Researcher: Which surface of the target, a WhiB family transcriptional regulator from Corynebacterium, does this 84-residue minibinder cover?

The target sequence is: MDLRVTPGELEELRLIRAVHAALADGLCATGDASPHLWDAAVAGEPRKAVERRYAQAIAICEQCPVRQLCHGLAEALPETSGVWGGEVYEDPTKRAYQSRKTVDGRQRKARLRLKVLVRQRVACDVT

The starting binder is: SLLSYYLESKHFRILLKRYSKILDRIVERNPNNVVFYIREYYLFLMGREPSEKILQKIIDRVKKEWKPGENEIIRRIVEEVILQ

In silico complex, binder last:
Amino acid sequence: MDLRVTPGELEELRLIRAVHAALADGLCATGDASPHLWDAAVAGEPRKAVERRYAQAIAICEQCPVRQLCHGLAEALPETSGVWGGEVYEDPTKRAYQSRKTVDGRQRKARLRLKVLVRQRVACDVT
Amino acid sequence: SLLSYYLESKHFRILLKRYSKILDRIVERNPNNVVFYIREYYLFLMGREPSEKILQKIIDRVKKEWKPGENEIIRRIVEEVILQ
């Protein structure tokens, strides 16, 4: 049996490469701020400390040239947590209460939006 | 370098993990896809395809060192060749 790479796998790999190239300009990647500002809360971290660093990360995201793309990526992925595109995403284990149908629907819509955002960015770069 | 900063970002780490997971499934389904794995992993890291000389160098090392189920060896070899 010839188990070649499927068209769906090829499309997903291409999308990931395009998002990867576009996110190179993200302020969390290019700026001086500690990357830990965007990380999910860890066990034992005081709530006030988490809130303080999340506020710093959100303020930076509001100025980020790829904020919408970063948000689109976070919405499309099932296991994102911490600060993405200026929004706080809770630990995935806390989100396990949502029905699978609801989660699948949100992720499908987010993936379509992610494709649009990437195409818009590539179109601008070509000109 | 800009590449050095981005390679440590959380965007890069999560995208690389997802990319690697897809490639792992592809080669687990059929080990004959290992050359595809090499090309795609190199392409993700470098933004361009490897030359035939670079590709053959990676293939030769992977044939000697890699066993199915040990795909981190493929990734290590690609990364080492890139850094030479």
């Amino acid at each position: 049996m010839d188990l070649r790479v499927t068209p769906g796998e090829l499309e997903e790999l291409r999308l990931i490469r395009a998002v990867h190239a576009a996110l190179a300009d993200g302020l969390c990647a290019t700026g001086d701020a500690s990357p830990h500002l965007w990380d999910a809360a860890v066990a034992g971290e005081p709530r006030k400390a988490v809130e303080r660093r999340y506020a710093q990360a959100i303020a930076i995201c509001e100025q980020c040239p790829v904020r919408q793309l970063c948000h689109g990526l976070a919405e499309a992925l099932p296991e994102t947590s911490g600060v993405w595109g200026g929004e706080v995403y809770e630990d995935p284990t806390k989100r396990a209460y949502q029905s699978r149908k609801t989660v699948d629907g949100r992720q499908r819509k987010a993936r379509l939006r992610l494709k649009v955002l990437v195409r818009q960015r590539v179109a601008c770069d070509v000109t | 370098s800009l590449l050095s900063y981005y390679l440590e970002s959380k965007h890069f780490r999560i995208l690389l993990k997802r990319y690697s997971k897809i490639l792992d499934r592809i080669v687990e389904r059929n080990p004959n896809n290992v050359v595809f794995y090499i090309r795609e992993y190199y392409l993700f890291l470098m933004g361009r395809e490897p030359s035939e000389k670079i590709l053959q160098k990676i293939i030769d090392r992977v044939k000697k060192e890699w066993k199915p189920g040990e795909n981190e060896i493929i990734r290590r070899i690609v990364e080492e060749v890139i850094l030479q």

Modeller: It lies along the target helix running from E9 to A24, mainly using its own second and third helices. One end meets the target's N-terminal loop, and the other reaches a largely nonpolar patch around target L23, W38 and W84. All the structures and outcomes here are computed predictions, not laboratory measurements.

Researcher: What happens with the binder mutations F12Y and I22H?

Modeller: Binder F12 rests against target H20, and I22 against target E12 and L13. The pair is predicted to be neutral and is not kept. Tyrosine preserves the H20 contact, while histidine retains E12 but leaves L13. Elsewhere, binder R18 and R29 lose some packing, which a new hydrogen bond from binder N33 to the target R4 backbone may offset.

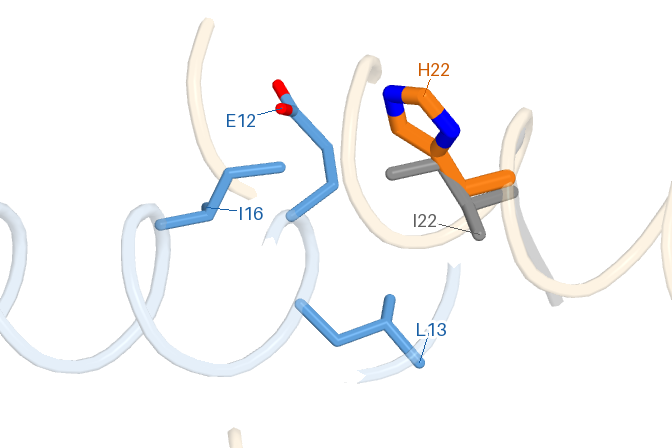
I22H is shown with target E12, L13 and I16, with the old side chain gray, the new one orange and target residues blue. Each close-up shows one of several predicted models, with close polar atoms joined by dashes; the description keeps to bonds found in a majority of the models.

Researcher: What about L2F with N33S?

Modeller: Both positions are peripheral: binder L2 grazes target T30, and N33 grazes target L3 and V5. No change in binding is predicted, so the starting design stays. Phenylalanine settles against T30, while serine finds no lasting partner. These edge contacts probably contribute little.

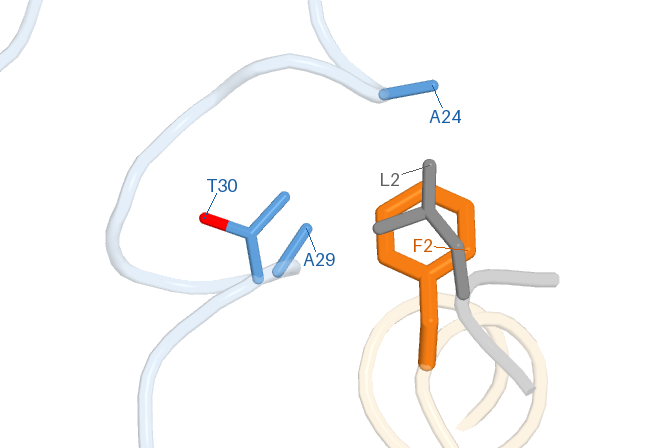
L2F is shown near target A24, A29 and T30, with the old binder laid onto the new pose.

Researcher: How does the mutant with L15Q and R29Q fare?

Modeller: In the second helix, binder L15 nestles among target I16, V19, H20 and L73. Binder R29 touches target L3, hydrogen-bonds to the R4 backbone and forms a salt bridge with E9. The pair is predicted to diminish binding and is dropped. Q15 hydrogen-bonds to the target I16 backbone but loses V19 and H20, and Q29 only brushes target E9. A polar amide in a greasy site and a lost salt bridge could both be costly, but their effects are not separated.

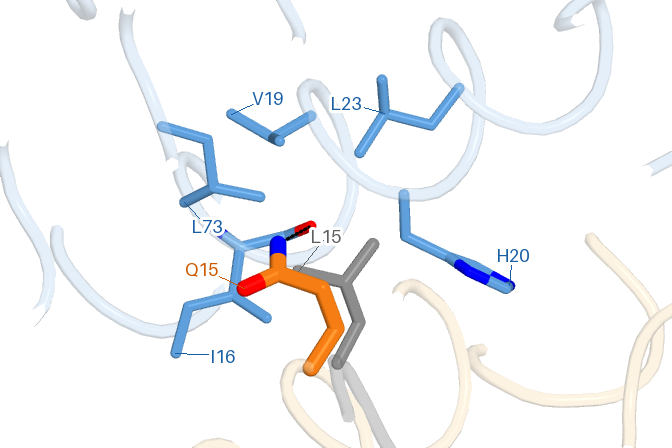
L15Q is shown among target I16, V19, H20, L23 and L73.

Researcher: And I22L alone?

Modeller: Binder I22 lies against target E12 and L13. The swap is predicted to be neutral and is not adopted. Leucine keeps both neighbours and also reaches target E9, so a nonpolar side chain of the same size seems to serve equally well.

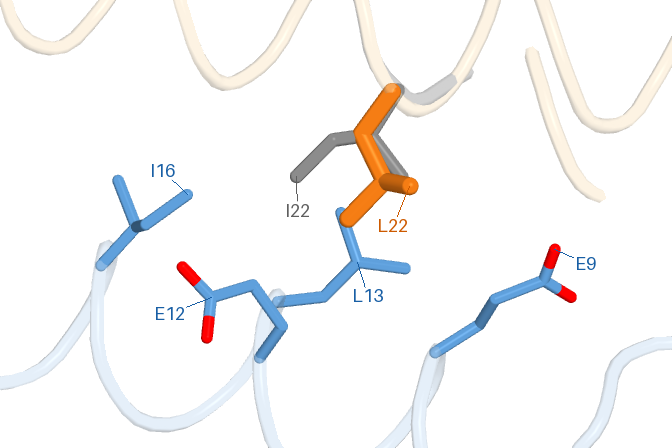
I22L is shown beside target E9, E12, L13 and I16.

Researcher: What does F12L do?

Modeller: It replaces the ring that leans on target H20. It is expected neither to help nor to hurt, so F12 stays. Leucine only skims H20, and binder Y6 loses part of its hold on the same helix. A new hydrogen bond from binder K10 to the target S81 backbone may compensate.

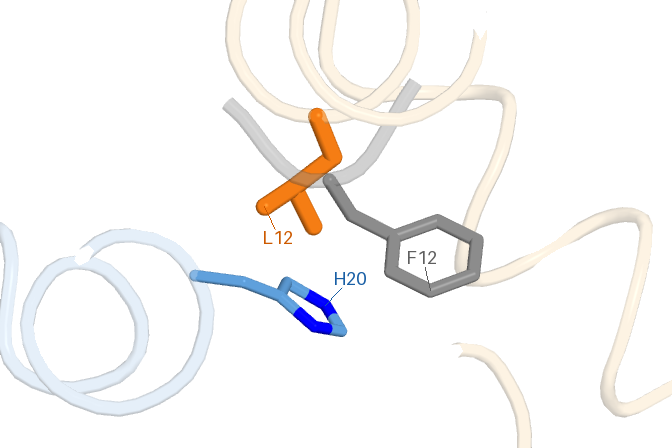
F12L is shown next to target H20.

Researcher: What about F36Y, in the third helix?

Modeller: Binder F36 covers target V5, L10 and L13. Predicted binding is about the same, and the mutation is left out. Tyrosine loses L10 but holds V5 and L13, suggesting that the ring still does most of its job.

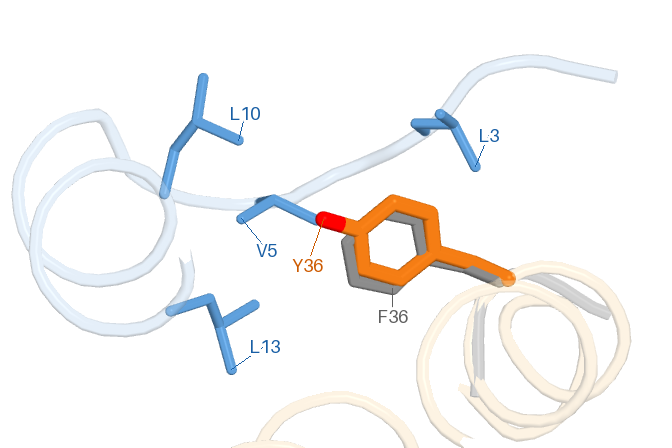
F36Y is shown with target L3, V5, L10 and L13.

Researcher: How does R29K compare?

Modeller: Binder R29 engages target L3, the R4 backbone and E9. There is no predicted gain or loss, so arginine remains. Lysine keeps only the salt bridge with E9, which suggests that arginine's other contacts are dispensable.

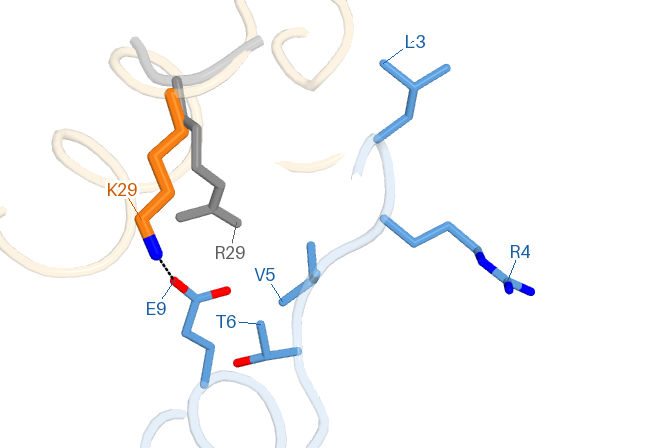
R29K is shown with target L3, R4, V5, T6 and E9.

Researcher: What comes of H11F together with I14V?

Modeller: Early in the second helix, binder H11 sits against target L23, C70 and W84, and I14 against target L77 and W84. The pair is predicted to boost binding and becomes the best design so far. F11 keeps histidine's neighbours and adds target C28, and V14 keeps isoleucine's, though binder K10 loses its hydrogen bond to the target W38 backbone. Phenylalanine plausibly suits this nonpolar patch better than histidine, but the gain belongs to the pair.

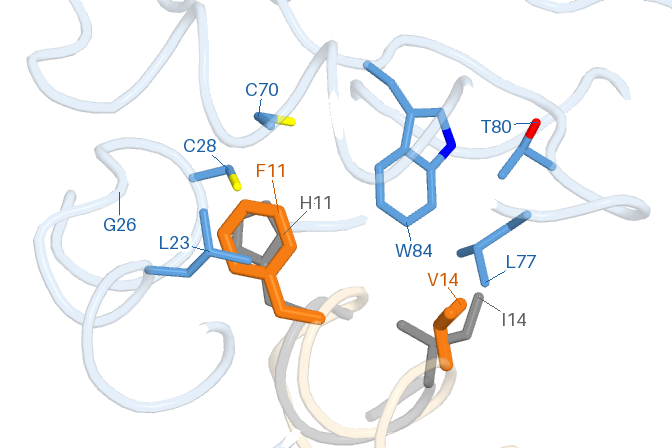
H11F and I14V are shown with target L23, C28, C70, L77 and W84.

Researcher: On that background, what do N33L and L43Y do?

Modeller: Here binder N33, in a loop, hydrogen-bonds to the target L3 backbone, and L43 lies against target R17. The mutant is level by the score and is set aside. L33 trades the hydrogen bond for packing against target R4 and V5, while Y43 stays on target R17. The exchange appears roughly even.

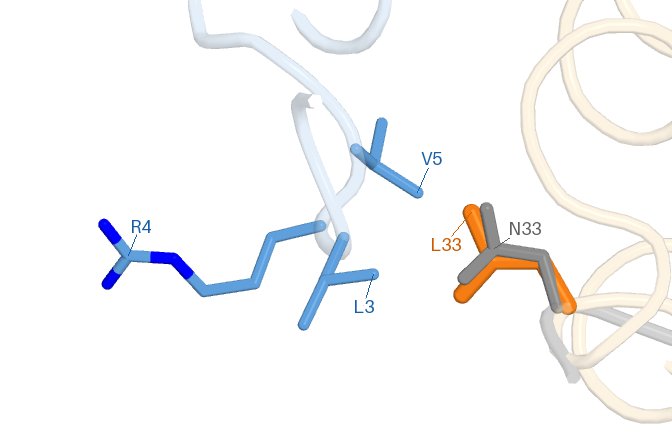
N33L is shown beside target L3, R4 and V5.

Researcher: And F11E with F36H?

Modeller: Binder F11 contacts target L23, C28, C70 and W84, while F36 contacts target V5, L10 and L13. The result is a large predicted loss, and both phenylalanines stay. Glutamate retains only W84, and histidine only V5. Putting charged or polar groups into both nonpolar patches probably loosens both ends of the interface, though each mutation's share is unknown.

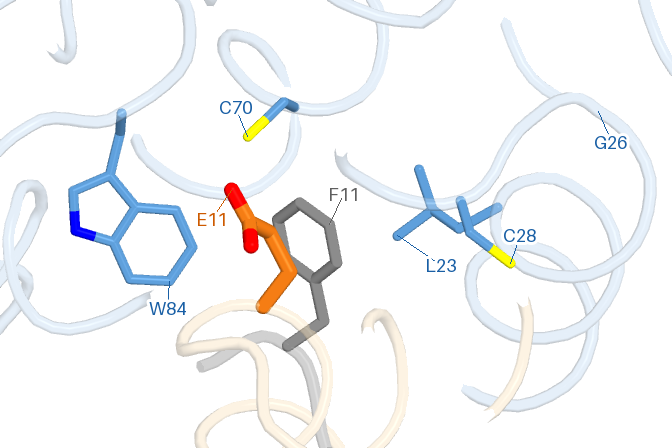
F11E is shown with target L23, C28, C70 and W84.

Researcher: What is the effect of Y6A and K10H?

Modeller: Binder Y6, in the first helix, touches the target in the starting design but has no stable contact in the best design so far. Binder K10 lies against target W38 and W84 and hydrogen-bonds to the V83 backbone. The pair is predicted to be beneficial, and both are carried forward. A6 has no lasting contact either, while H10 preserves lysine's contacts and adds target C28. Binder F11 gains target A29 and loses C70. A compact ring may fit better beside the tryptophans, although removing the tyrosine could also matter.

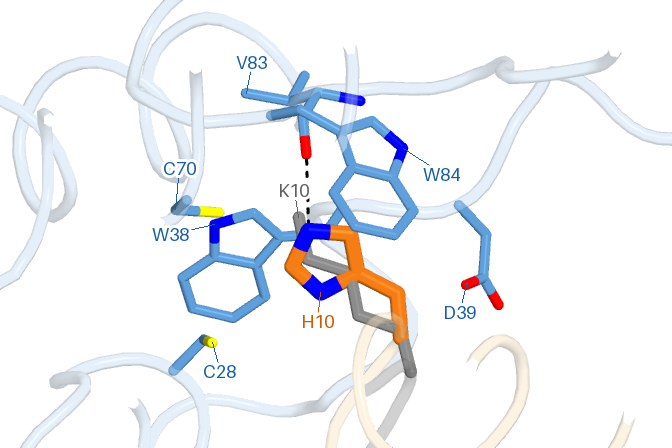
K10H is shown with target C28, W38, V83 and W84.

Researcher: What about E8G and I73V?

Modeller: Binder E8 just brushes target P35, and I73, in the fifth helix, has no persistent target contact. The pair is predicted to be neutral and is not retained. G8 still brushes P35 and V73 remains unengaged, so there is probably little interaction to alter.

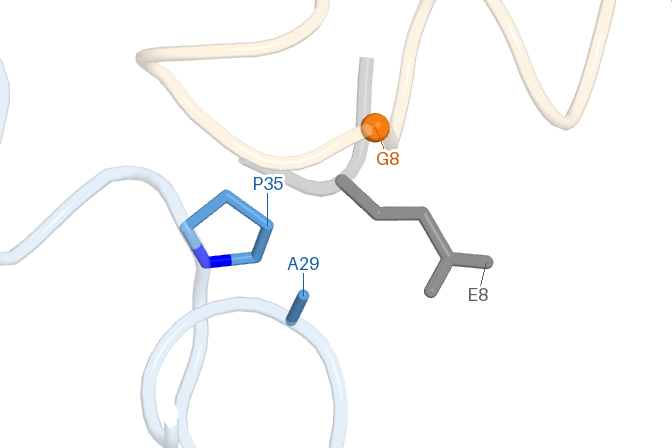
E8G is shown near target A29 and P35.

Researcher: How does F12G fare?

Modeller: It removes the side chain resting on target H20. This is expected to hurt binding greatly, and it is rejected. Glycine makes no stable contact, and binder L2 and Y5 now meet H20. Binder H10 loses target C28 and W38, and F11 loses target L23. Since tyrosine and leucine are tolerated in the starting background, this position may need bulk or helix stability, and glycine offers neither.

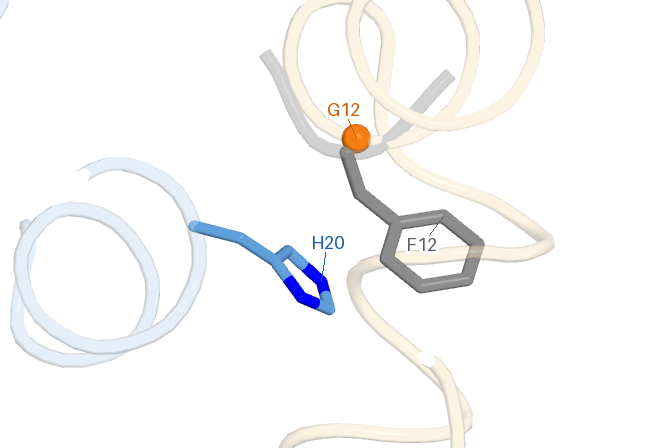
F12G is shown next to target H20.

Researcher: What happens with S9Y?

Modeller: Binder S9, in the loop before the second helix, touches target C28 and A29. The mutation brings a predicted gain and joins the best design so far. Tyrosine keeps both contacts and extends to target P35, while binder F11 gains target A24 and H10 loses target C28. Aromatic rings often pack well against proline, which may explain the benefit.

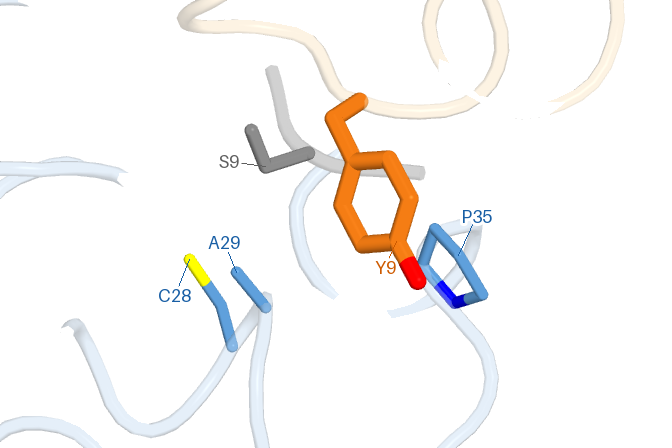
S9Y is shown with target C28, A29 and P35.

Researcher: And Y9I combined with E40W?

Modeller: Binder Y9 spans target C28, A29 and P35. Binder E40, in the third helix, touches target L13 and forms a salt bridge with R17. The mutant is inferior by the score and is discarded. Isoleucine holds only A29. Tryptophan spreads over target L10, L13, R14 and R17, but the salt bridge goes, as do the hydrogen bonds from binder Y19 to target R17 and from binder H10 to target V83. The added packing apparently cannot cover the combined losses.

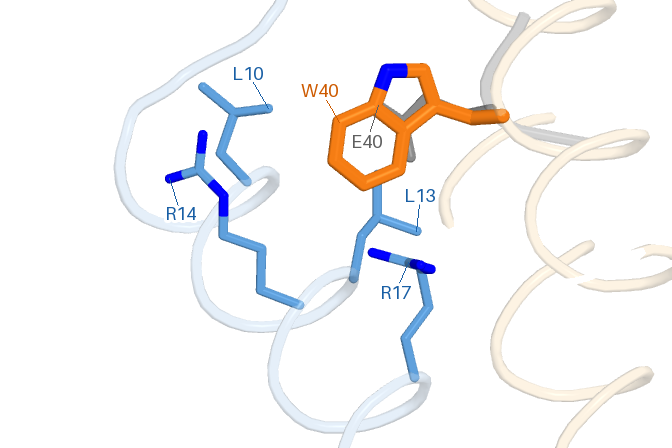
E40W is shown with target L10, L13, R14 and R17.

Researcher: What does F11V do?

Modeller: Binder F11 now contacts target L23, A24, C28, A29 and W84. The mutation is predicted to be deleterious, so F11 stays. Valine reaches only W84. Being nonpolar seems insufficient here without the size to span the patch.

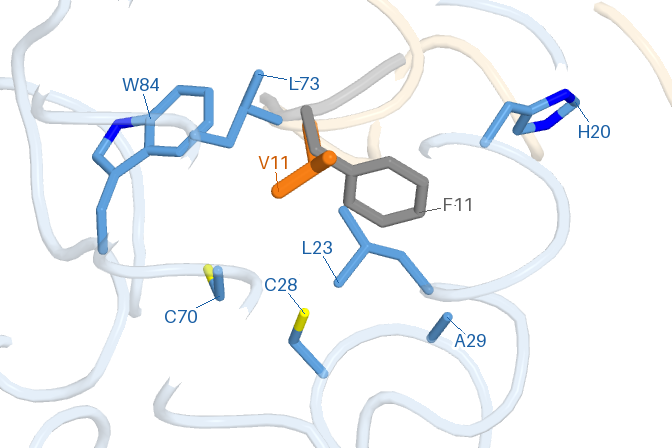
F11V is shown with target L23, C28, A29 and W84.

Researcher: Which design is best overall?

Modeller: The one carrying Y6A, S9Y, K10H, H11F and I14V. It is far superior to the start by the score, and its interface is predicted with confidence.

Its sequence is: SLLSYALEYHFFRVLLKRYSKILDRIVERNPNNVVFYIREYYLFLMGREPSEKILQKIIDRVKKEWKPGENEIIRRIVEEVILQ

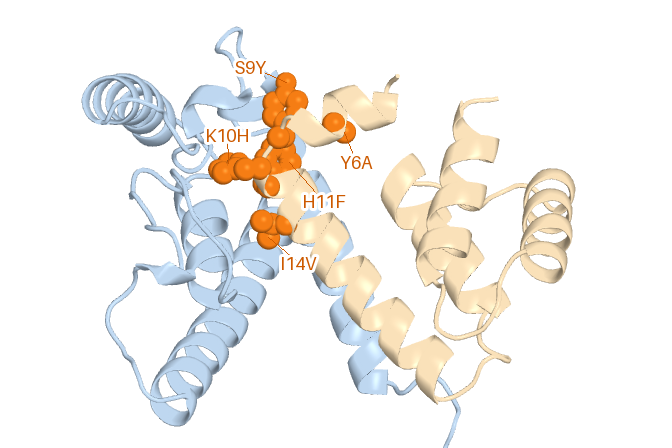
The whole final complex is shown with the target pale blue, the binder pale orange and the side chains that differ from the start as orange spheres.

Researcher: What does this target want from a binder?

Modeller: The predictions favor a run of rings at binder positions 9 to 11: tyrosine reaching target P35, histidine beside target W38 and W84, and phenylalanine spanning target L23, C28 and W84. Single mutations support Y9 and F11, whereas A6, H10 and V14 are favored only as members of pairs. Position 12, over target H20, accepts an aromatic residue or leucine.

Along the target helix and N-terminal loop, the favored design keeps nonpolar side chains at binder positions 15, 22 and 36, with some latitude at the latter two. It also pairs a positive charge at 29 with target E9, and glutamate at 40 with target R17.

The predictions disfavor glycine at 12 and a small side chain such as valine at 11. On the less direct evidence of paired mutations, they also argue against a charge at 11, glutamine at 15, histidine at 36, isoleucine at 9 and giving up either of those salt bridges.